Mutating an antibody Fv against a Caulobacter DUF6950 protein

The target was a DUF6950 domain-containing protein from Caulobacter.

Target sequence: MIHPLDLRVQVAEATRAAFEGHAFAWGHYDCVRLAAFAALGMGYAPRLLRGGFYRTALGARRAIRRTGFASLEAAIDDLGLPRLGWAYALPSDIVALPSGEDWPALGVVMDQNHVLAFSNVDGLCRIARPAPSDIKILWSAPPCLKQP

Starting Fv: VH: QVQLQQSDAELVKPGASVKISCKASGYTSKVLIIHWVKQKPEQGLEWIGYIDIEYGLTKYNEKFKGKATLTADKSSSTAYMQLNSLTSEDSAVYFCKMVPESYWGQGTTLTVSS VL: DIVMTQSQKFMSTSLGNRVSVTCKASQNINSYLAWFQQKPGQSPKTLIYSATTRHSGVPDRFTGSGSGTDFTLTINNVQSEDLAEYFCQQSASIPLTFGGGTKLEIK

Nothing was measured: all structures and outcomes here came from computational prediction.

The first variant paired H:K30L with H:Y50N (H: and L: mark the antibody's heavy and light chains, each numbered sequentially; unprefixed residues are the target's). In CDR-H1, H:Lys30 lay against Pro142. In CDR-H2, H:Tyr50 rested on Tyr88 and hydrogen-bonded to the Ala87 backbone. After both mutations, the binder showed a large predicted loss in affinity. It could not be placed reliably on the target, so neither the new contacts nor each mutation's share of the loss was clear.

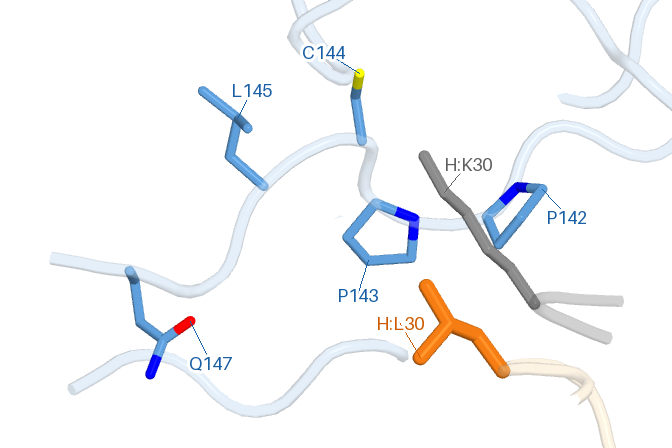
H:K30L near target Pro142 and Cys144, with the old side chain gray, the new one orange and target residues blue. Dashes in these pictures mark polar contacts in a single prediction; some don't hold up in repeat predictions, and the text doesn't count them.

L:S93D put an acid in CDR-L3, where L:Ser93 grazed Ala87 and Pro132. Between this variant and the starting design, still the running best, neither was predicted to bind better. The aspartate only brushed Ala87, probably too peripheral for its charge to matter.

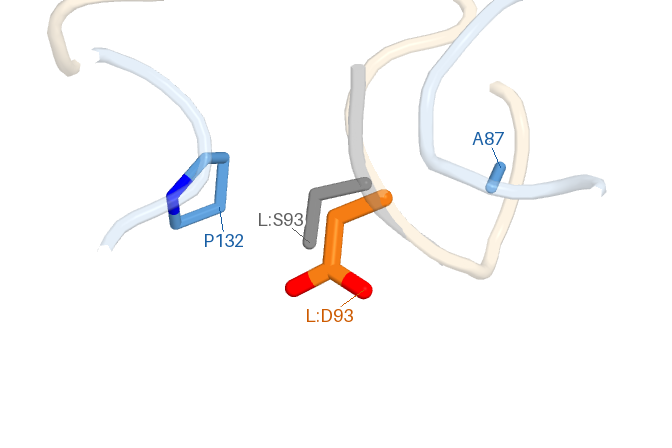
L:S93D beside target Ala87 and Pro132.

H:Y55H changed a CDR-H2 tyrosine that touched Pro4, Leu5, Arg8 and Leu90 and hydrogen-bonded to Arg8. The predicted affinity far exceeded that of the running best, and the mutation was carried forward. Histidine kept all those contacts, while L:Leu96 gained Tyr88 and a few contacts elsewhere dropped away. The smaller ring may have fitted better against the target's N-terminal helix, though the contacts alone did not explain so large a gain.

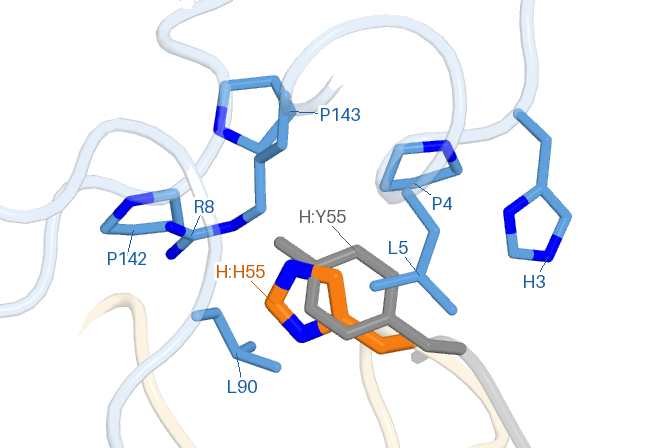
H:Y55H among target Pro4, Leu5, Arg8 and Leu90.

Nearby, H:L57I replaced a leucine that only skimmed Leu90. The modelled complex was likely no tighter or looser than with the running best. Isoleucine reached both Leu5 and Leu90, but this extra hydrophobic contact apparently added little.

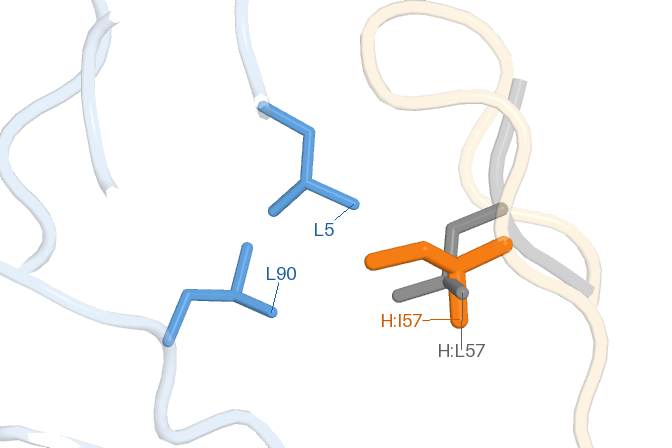
H:L57I next to target Leu5 and Leu90.

H:K30I returned to the CDR-H1 lysine, now in only faint contact with Tyr44, Pro142 and Cys144. The mutation had no appreciable effect on predicted binding. Isoleucine settled against Pro82 and Pro142, suggesting that this position accepted a hydrophobic side chain without needing one.

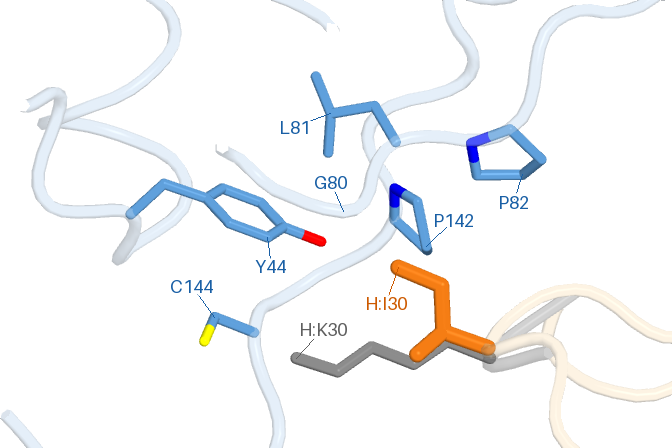
H:K30I with target Tyr44, Pro82, Pro142 and Cys144.

In CDR-L1, L:N30Y replaced an asparagine that hydrogen-bonded to the backbones of Ser133 and Ile135. With it, the modelled complex seemed far more loosely bound. Tyrosine spread along Ser133 to Lys136 but made neither bond, and across the interface H:His55 lost Arg8 and Leu90. The bulky ring may have shifted the whole Fv.

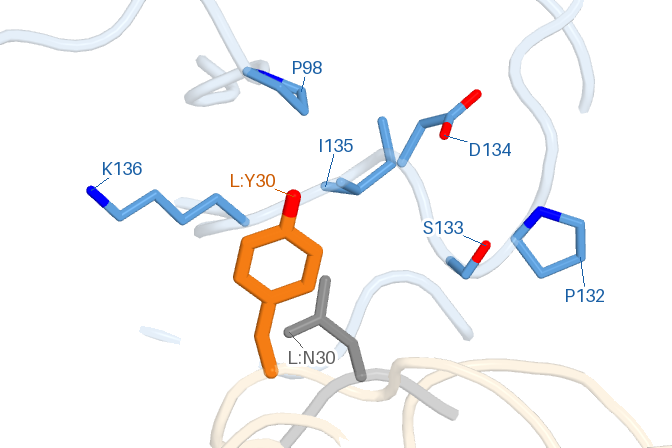
L:N30Y along target Ser133, Asp134, Ile135 and Lys136.

H:Y50L removed the ring from H:Tyr50, which at this stage contacted just Tyr88. The binder then showed a predicted loss in affinity relative to the running best. Leucine still met Tyr88, but L:Leu96 no longer did. A broad aromatic face probably suited the packing around that target tyrosine better.

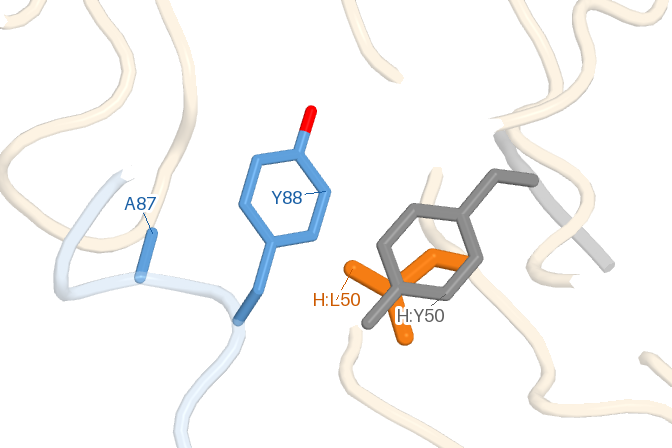
H:Y50L beside target Ala87 and Tyr88.

L:Y32I altered a CDR-L1 tyrosine that lay over Gly85 and Trp86 and hydrogen-bonded to the Ile135 backbone. Of the two designs, the running best was the better predicted binder. Isoleucine retained only Gly85, plausibly because its short, branched side chain could not reach the other two residues.

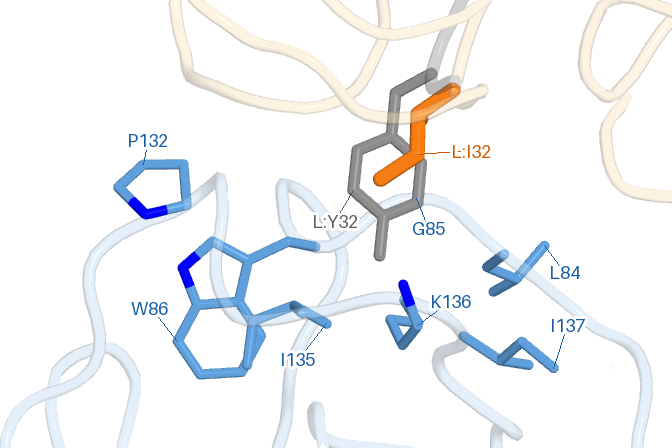
L:Y32I near target Gly85, Trp86 and Ile135.

The next variant combined L:Y32M, at that same tyrosine, with L:S93A, at the serine on the fringe of Ala87. Their computed affinity exceeded that of the running best, and both were kept. Methionine touched Gly85, Trp86 and Ile135 without the hydrogen bond, while alanine grazed Ala87 and Pro132. H:Tyr50 also regained its bond to Ala87, and L:Leu96 reached that residue too. Methionine's flexible length may have supplied the reach isoleucine lacked, but neither mutation was tested alone.

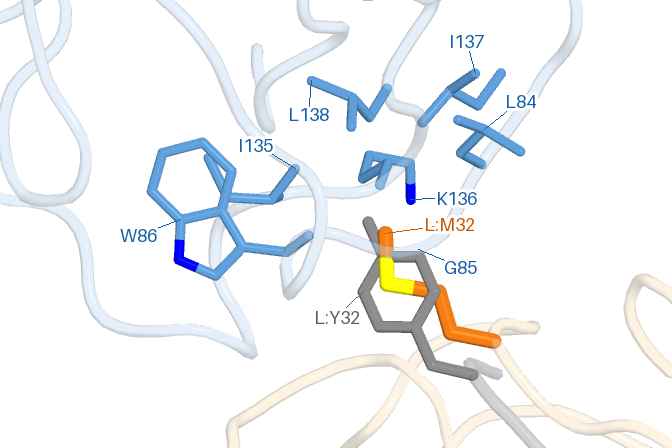
L:Y32M near target Gly85, Trp86 and Ile135.

H:V31Y enlarged a CDR-H1 valine that sat against Pro142. The predicted complex was likely looser than with the running best. Tyrosine held Pro142 and added a hydrogen bond to Ser140, but H:Tyr50 lost its Ala87 bond and L:Leu96 lost both Ala87 and Tyr88. Making room for the ring seemed to disturb the center of the interface.

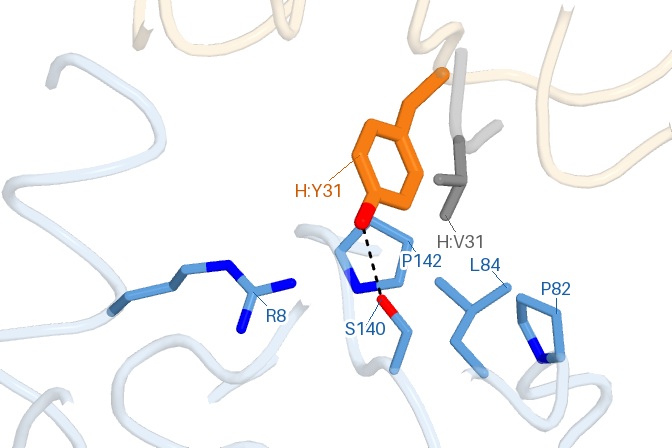
H:V31Y with target Ser140 and Pro142.

H:I33L moved the branch point of a CDR-H1 side chain in contact with Tyr88. This weakened predicted binding. Leucine still touched Tyr88, and L:Ser91 now did too, but the H:Tyr50 bond and the L:Leu96 contact with Ala87 disappeared. Shape, beyond hydrophobicity, appeared to matter here.

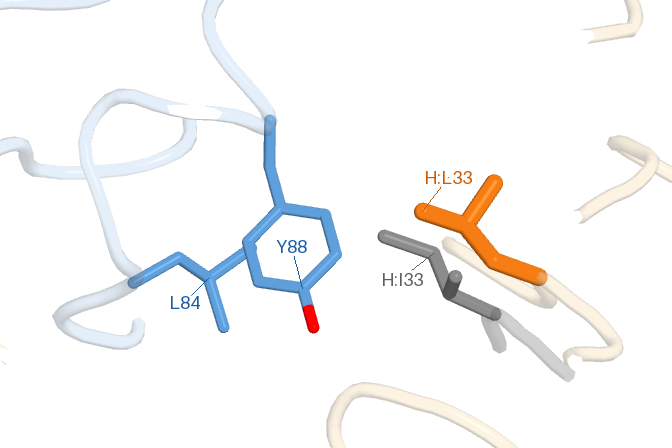
H:I33L near target Leu84 and Tyr88.

L:N30Q lengthened the asparagine that bonded to the Ser133 and Ile135 backbones and by now also touched Lys136. With it, the modelled complex seemed more tightly bound, and this variant became the running best. Glutamine kept the Ser133 bond and lay along Ser133, Ile135 and Lys136, while L:Met32 gave up Ile135. The extra methylene probably added packing while preserving an amide for the backbone, which tyrosine had lacked.

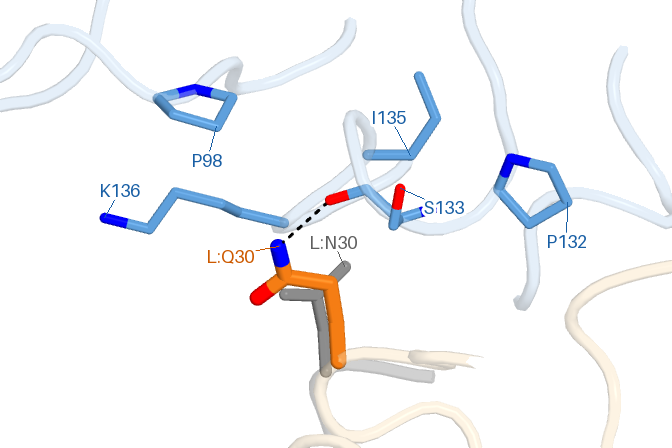
L:N30Q beside target Ser133, Ile135 and Lys136.

H:H55N was tried together with L:S91G. H:His55 spanned Pro4, Leu5, Arg8 and Leu90, bonding to Arg8, while L:Ser91 in CDR-L3 made backbone-to-backbone hydrogen bonds with Trp86 and Ala87. After these mutations, predicted affinity fell far below the running best. Asparagine retained only Leu5, whereas glycine preserved the backbone bonds. That pointed toward the missing histidine ring, although glycine's flexibility could also have contributed.

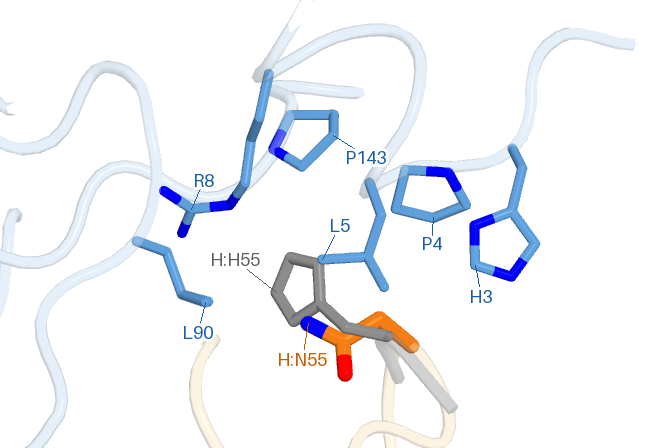
H:H55N among target Pro4, Leu5, Arg8 and Leu90.

L:S91F placed a large ring at the same backbone-bonded serine. Of the two designs, the running best was by far the better predicted binder. Phenylalanine kept the backbone bonds and added contacts with Leu84 and Gly85, but H:His55 lost Pro4 and Arg8. As with L:N30Y, added light-chain bulk may have tipped the heavy chain away from the N-terminal helix.

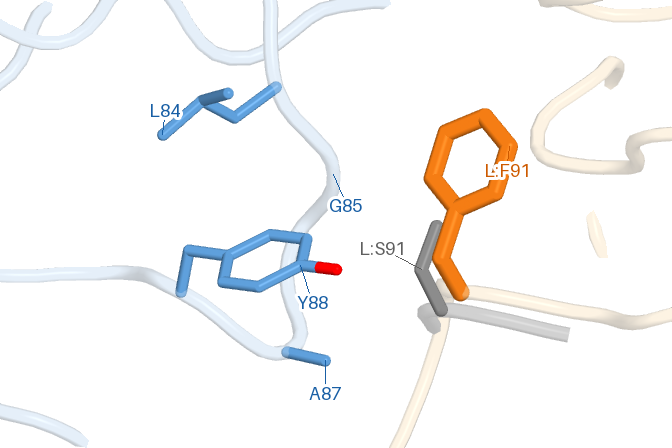
L:S91F near target Leu84, Gly85, Ala87 and Tyr88.

The best design overall carried H:Y55H, L:N30Q, L:Y32M and L:S93A. It had a confidently modelled interface and was predicted to bind far better than the starting Fv.

Final Fv: VH: QVQLQQSDAELVKPGASVKISCKASGYTSKVLIIHWVKQKPEQGLEWIGYIDIEHGLTKYNEKFKGKATLTADKSSSTAYMQLNSLTSEDSAVYFCKMVPESYWGQGTTLTVSS VL: DIVMTQSQKFMSTSLGNRVSVTCKASQNIQSMLAWFQQKPGQSPKTLIYSATTRHSGVPDRFTGSGSGTDFTLTINNVQSEDLAEYFCQQSAAIPLTFGGGTKLEIK

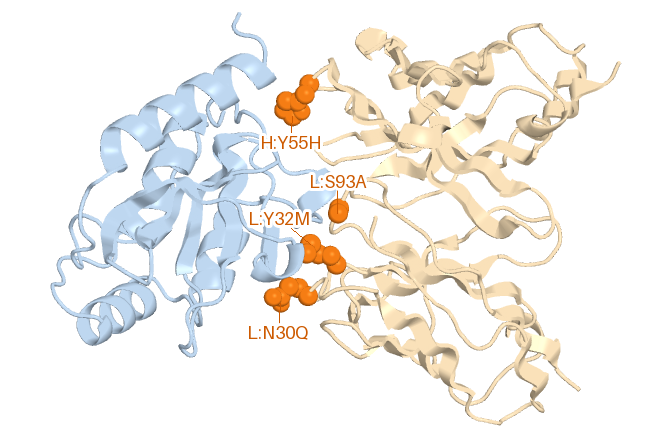
The final complex, with the target pale blue, the binder pale orange and side chains that differ from the start as orange spheres.

The predictions favored a binder centered on the target's Gly85 to Tyr88 stretch. Tyr88 was surrounded by H:Ile33, H:Tyr50, H:Val99, L:Leu96 and a hydrogen-bonding H:His35, with isoleucine preferred to leucine at H:33 and an aromatic ring preferred at H:50. Serine at L:91 paired with the Trp86 and Ala87 backbone, and a long side chain at L:32 covered Gly85 and Trp86, with methionine scoring best alongside alanine at L:93. On the flanks, the models favored histidine at H:55, bonded to Arg8, and glutamine at L:30, bonded to the Ser133 backbone. H:30, H:57 and L:93 tolerated the single changes tried. The thing to avoid was a bulky aromatic at H:31, L:30 or L:91, where new local contacts came with losses elsewhere and weaker predicted binding.